# Designing a minibinder against a bacterial heme-binding protein

The target is a bacterial heme-binding protein: MNLHTTFRTPLLALASIGVLAFAPEVGEAQLTMAQAQTAVDAAEAEAKANDWNLTILVADADGVPVYMRRMDGAPARTTDIASRKVHVVITTGGTSGAYGQALAAGTVDSIPGGIHYEGGLPILMNGELIGAMSASGARGSEDAQAVMAGLAAIGATGGN

The starting minibinder is: MAQLKIDLDYAESLIEVARQAADNGASPETVEKLRSEVRDDARDVVEEYPGAPEVEYLKKYIR

All structures and effects described here come from computation, and none was measured in an experiment.

## The turn between the helices and its flanks

Does A26P/E48D make the predicted association with the target less stable? Yes, much less stable. In the starting design, our first template, binder A26 sits in the loop between helices 1 and 2 and grazes target G106, while E48 on helix 2 forms a salt bridge with target R77. The mutant cannot be placed with confidence. Proline may strain the turn, or the shorter aspartate may fall short of R77, but we cannot separate the two.

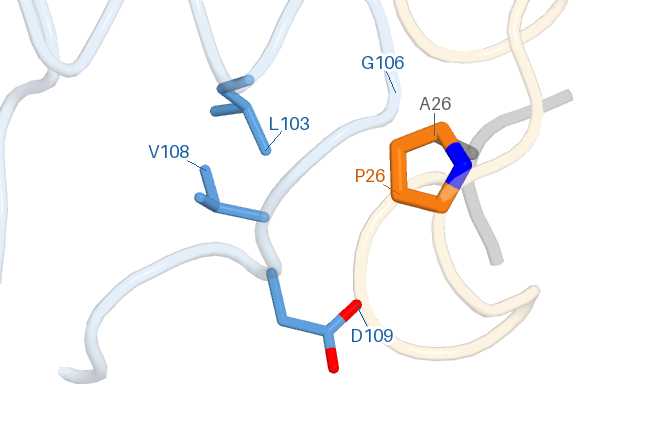
A26P near target L103, G106 and D109, with the old side chain gray, the new one orange and the target's residues blue. Dashes in these pictures mark polar contacts in a single prediction; the text goes by what most predictions agree on, which may be fewer bonds.

Does L34Q give better predicted affinity than the template has? No, far poorer. L34 on helix 2 rests against target L103, and with glutamine the model finds no reliable binding arrangement. A polar amide is probably a poor partner for that leucine.

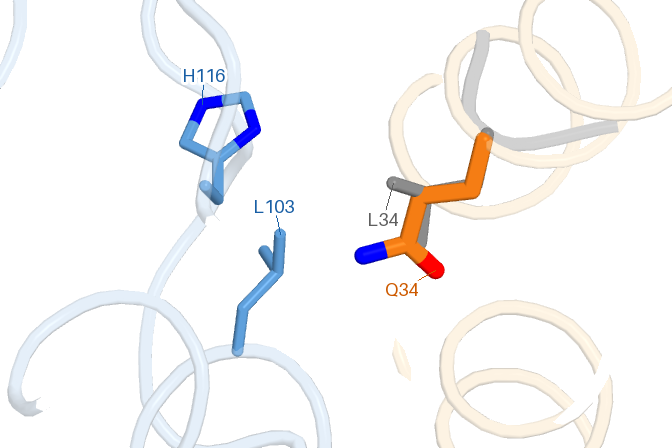
L34Q, overlaid on the template's pose, with target L103 and H116.

If we introduce A21M/N24M, should we expect the binder to improve? No, expect a steep decline. At the end of helix 1, A21 makes a backbone-to-backbone hydrogen bond with target A104, while N24 bonds to that residue's backbone and lies against target A105. The mutant's placement is uncertain. Methionines could both crowd this close approach and remove a polar anchor.

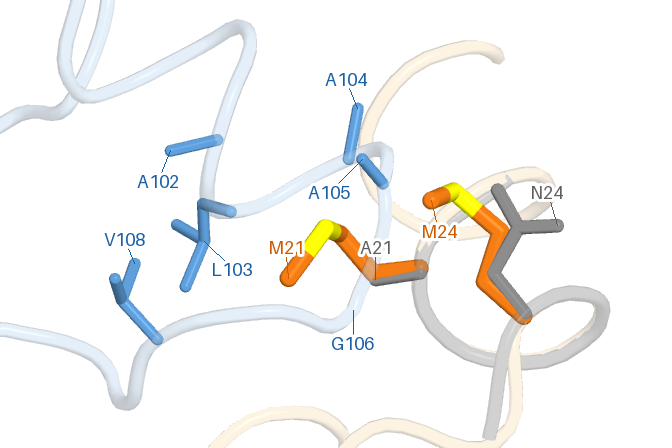
A21M/N24M, overlaid on the template's pose, beside target L103, A104 and A105.

Is N24L, on its own, predicted to be worse at binding? Yes, far worse, with no dependable docking. Leucine is about the size of asparagine but has no amide to offer the backbone of target A104, which suggests that the hydrogen bond matters more than filling the space.

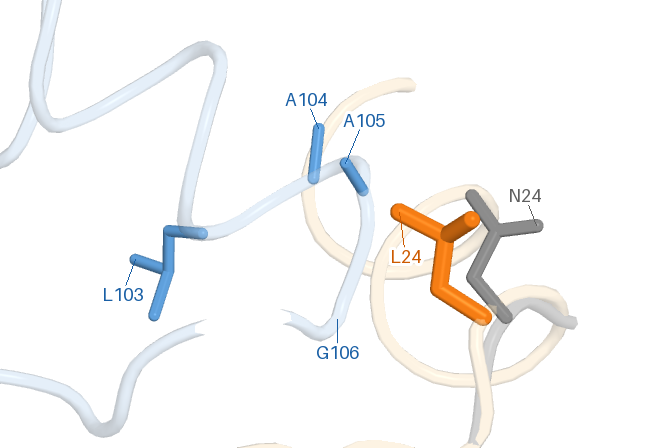
N24L, overlaid on the template's pose, with target A104 and A105.

Up, down or flat: predicted binding after T30V? Sharply down. T30, early in helix 2, hydrogen-bonds to target D109 and the backbone of target S110. Valine keeps the shape but trades the hydroxyl for a methyl, and the complex becomes uncertain. That hydroxyl appears to hold the helix against the target's loop.

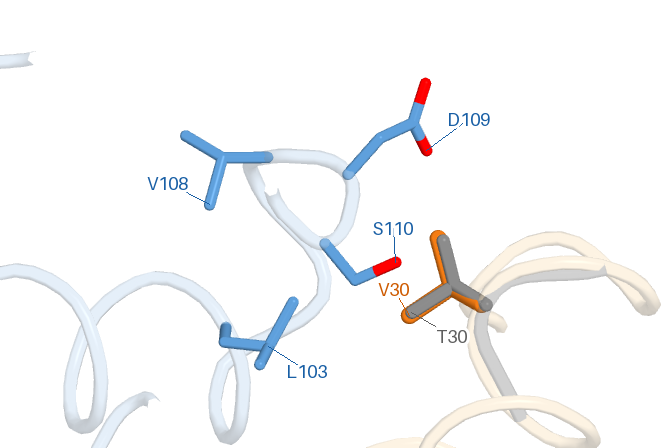
T30V, overlaid on the template's pose, with target D109 and S110.

## The N-terminus and the helical faces

Might A2K be expected to bind more poorly? No, it should bind better. A2, in the binder's N-terminal loop, has no lasting contact. Lysine reaches target D51, forming a salt bridge and a hydrogen bond to its backbone, so a long, positive side chain seems to suit this acidic spot. A2K joins the template.

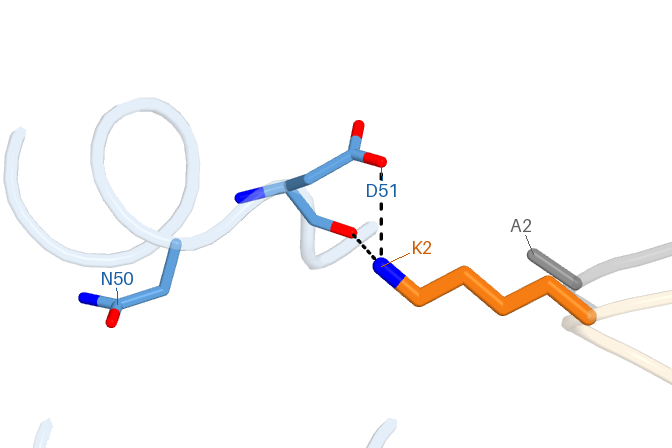
A2K with target N50 and D51.

Does Q3E make the modelled association less stable? Yes, it does. Q3, at the start of helix 1, leans on target P75 and hydrogen-bonds to the backbone of target G137. With glutamate there is no convincing placement. A carboxylate cannot donate a hydrogen bond as the amide can, and its charge may be costly so near the target's surface.

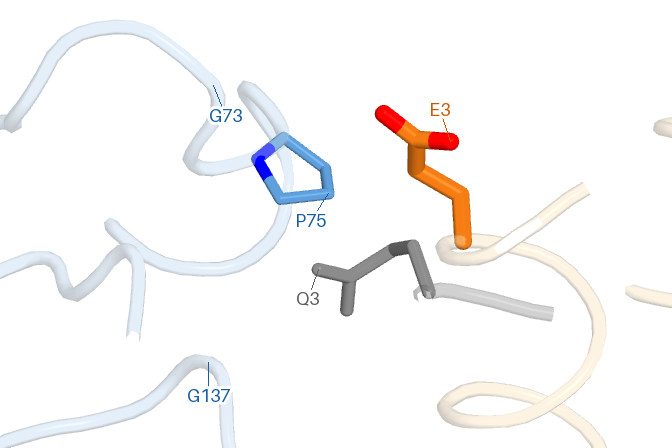
Q3E with target G73, P75 and G137.

Does L34R give better computed affinity? No, far poorer. In this template L34 only brushes target L103 and H116, yet arginine leaves the binding arrangement unresolved. Since glutamine also fares badly, the position seems to need a nonpolar side chain, perhaps partly to support the binder's own fold.

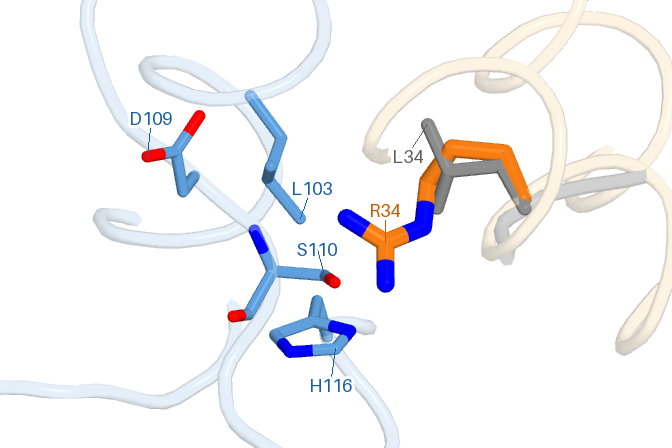
L34R, overlaid on the template's pose, near target L103 and H116.

Should we expect Q3T/K5E to improve the binder? No, expect no meaningful difference. Threonine gives up the contacts with target P75 and G137 and only skims target R77. Further along helix 1, K5 grazes target R139, whereas E5 forms a salt bridge with it. Binder V17 gains contact with target L103, but binder Y10, S13 and K33 each lose an interaction. Gains and losses may cancel, and the template stays.

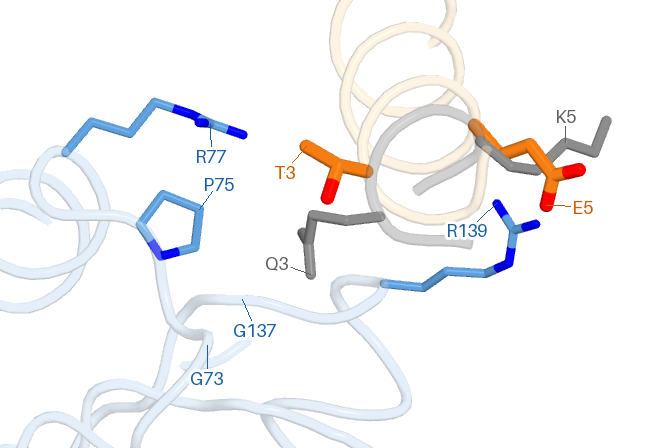
Q3T/K5E with target P75, R77, G137 and R139.

Is A21V predicted to be worse at binding? Yes, far worse, and its position on the target is doubtful. Valine still has the backbone atoms that A21 uses to bond to target A104, so the likely trouble is its branched bulk holding the chains apart. That would fit the earlier methionine mutant too.

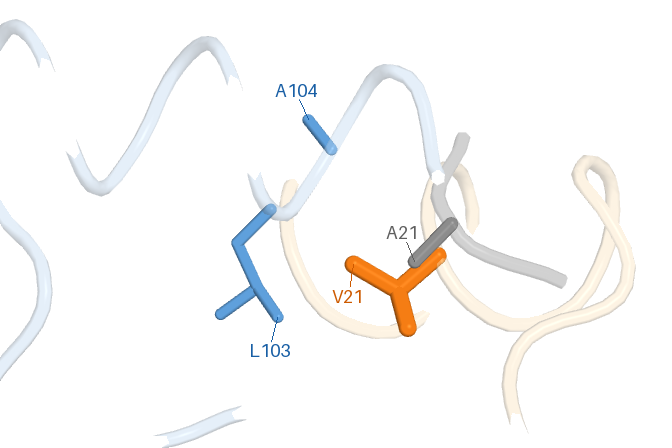
A21V with target L103 and A104.

Is modelled binding up, down or flat after Y10L? Down. Y10, in the middle of helix 1, lies against target I81 and Y117. Leucine keeps only Y117, and binder S13 loses its hydrogen bond to that residue. Those same losses occur in Q3T/K5E without a net cost, so the broad aromatic ring itself may be what is missed.

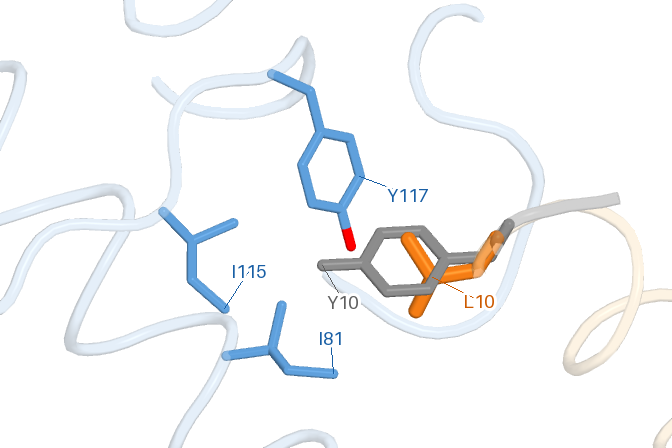
Y10L with target I81, I115 and Y117.

Might V17K be expected to bind more poorly? Yes, much more poorly. V17 on helix 1 sits against target A104, and the lysine mutant has no trustworthy docking. A long, charged side chain probably cannot settle into this small nonpolar contact.

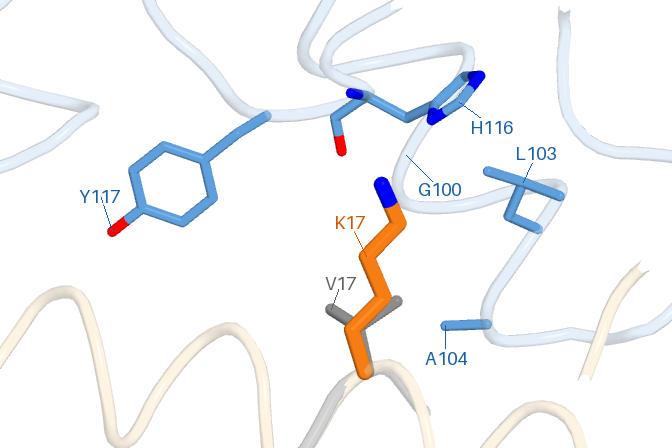
V17K, overlaid on the template's pose, near target L103, A104 and Y117.

Does N24R make the predicted association less stable? Yes, by a wide margin, and the model cannot settle on a complex. Arginine can donate hydrogen bonds, but is presumably too long to reproduce asparagine's fit against target A104 and A105. Together with leucine and methionine, it points to a need for both short reach and polarity.

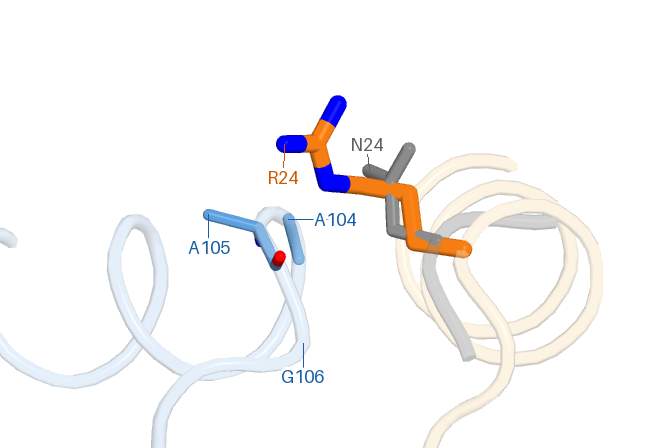
N24R, overlaid on the template's pose, with target A104, A105 and G106.

## Helix 2 and the acidic and basic edges

Does E37S give better predicted affinity? No, about equal. E37 on helix 2 only skirts target G114, I115 and H116. Serine makes no persistent contact, and binder K33 slips off target S110. These light contacts seem to contribute little, and the template keeps E37.

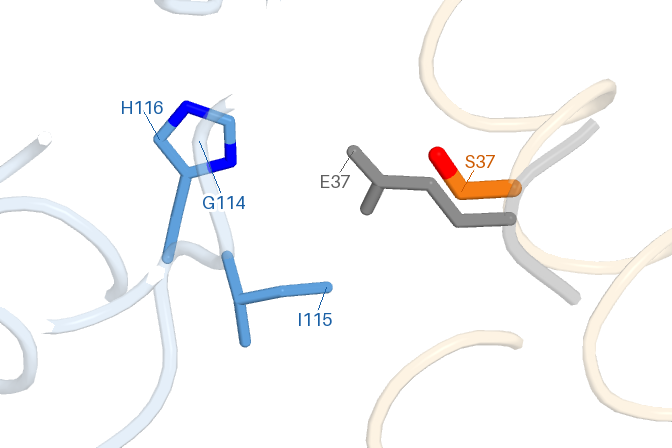
E37S with target G114, I115 and H116.

If we introduce K5E/D41N, should we expect improvement? Yes, improvement is expected. Position 5 only grazes target R139 before and after, and position 41 on helix 2 has no stable contact either way. Binder Y10 even loses target I81, S13 its hydrogen bond to target Y117, and K33 its contact with target S110. The contacts therefore do not explain the gain. Removing a positive charge near R139 might help, but neither change can take the credit alone. Both enter the template.

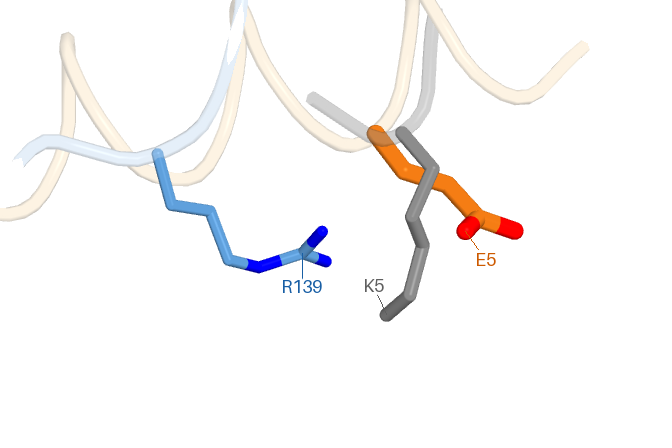
K5E beside target R139.

Is A26R predicted to bind worse than this template? Yes, far worse. The alanine in the turn only just reaches target G106, yet with arginine no clear placement emerges. So faint a contact explains little, though the turn may need a small residue that leaves its shape undisturbed.

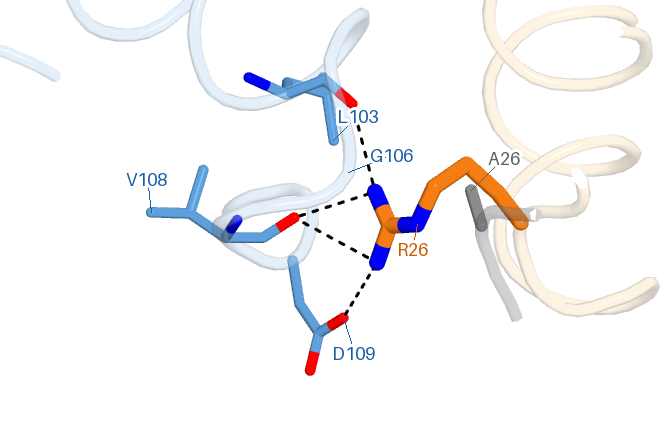
A26R near target L103, G106 and D109.

Up, down or flat: computed binding after D44E? Flat. Both acids at this helix 2 position make only glancing contact with target R77, so the extra length yields no salt bridge. Binder T30 loses some packing against target D109, and the change is not kept.

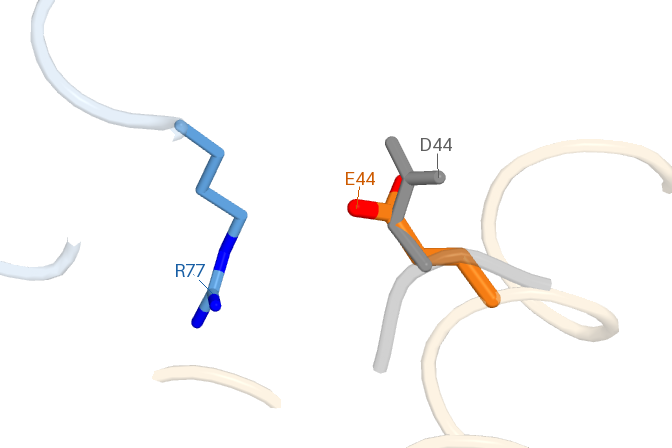
D44E beside target R77.

Might D7E/A26K be expected to bind more poorly? Yes, far more poorly, with no secure docking. D7 on helix 1 forms a salt bridge with target R77, which a longer acid could distort, while lysine replaces the alanine beside target G106. A26R suggests that a long basic residue in the turn could be enough to cause this, so the effect of D7E remains unknown.

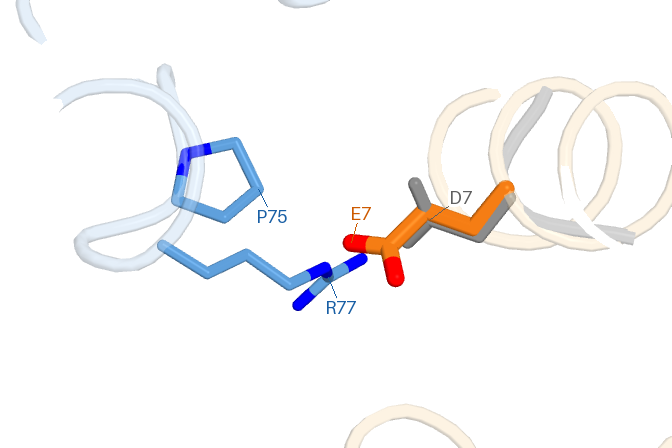
D7E, overlaid on the template's pose, with target P75 and R77.

Does K33Y make the predicted association less stable? No, it becomes much more stable. K33 on helix 2 only brushes target S110 and P112. Tyrosine lies against both and against target H116, and hydrogen-bonds to target R84 and the backbones of target G113 and G114. A rigid ring with a polar tip seems well matched to this loop, supplying packing and hydrogen bonds together. Binder Y10 regains target I81 and T30 packs against target S110, although K2 loses its bond to the backbone of target D51. K33Y is kept.

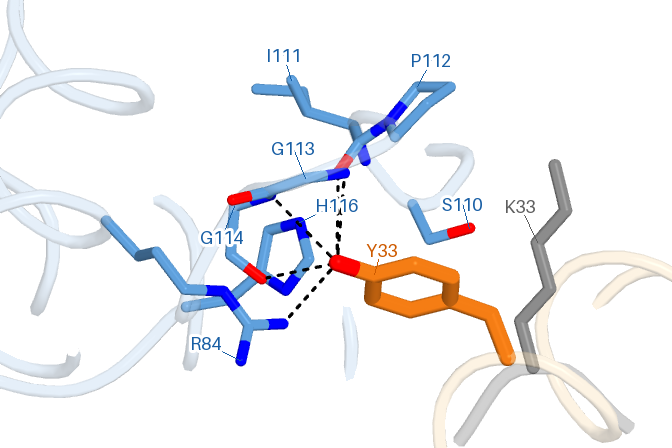
K33Y with target R84, S110, P112, G113, G114 and H116.

## The whole interface

The best design carries A2K/K5E/K33Y/D41N. It is predicted to bind far better than the starting design, with a confidently modelled interface.

Its sequence is: MKQLEIDLDYAESLIEVARQAADNGASPETVEYLRSEVRDNARDVVEEYPGAPEVEYLKKYIR

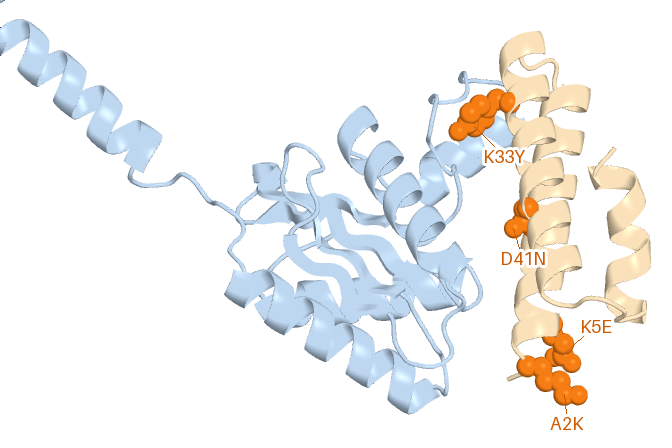
The final complex, with the target pale blue, the binder pale orange and the side chains that differ from the start as orange spheres.

The predictions favor a close fit along the target's stretch from L103 to Y117. On the binder, that means tyrosines at 10 and 33, nonpolar side chains at 17 and 34, alanines at 21 and 26, and the short hydrogen-bonding side chains of N24 and T30.

Around this patch, the final model pairs binder acids with target arginines: D7 and E48 with R77, D9 with R139, and E37 with R84, though none is individually shown to be essential. Binder Q3 holds target P75 and G137. Lysine at 2 is favored when introduced, but its contact with target D51 does not persist, and E5 and N41 are supported only as a pair.

The predictions argue against extra bulk at binder positions 21 and 26, charge at 3, 17 or 34, and any loss of the compact polar groups at 24 and 30. The largest predicted gain comes from filling a lightly touched stretch of target loop with a side chain that both packs against it and hydrogen-bonds to its backbone.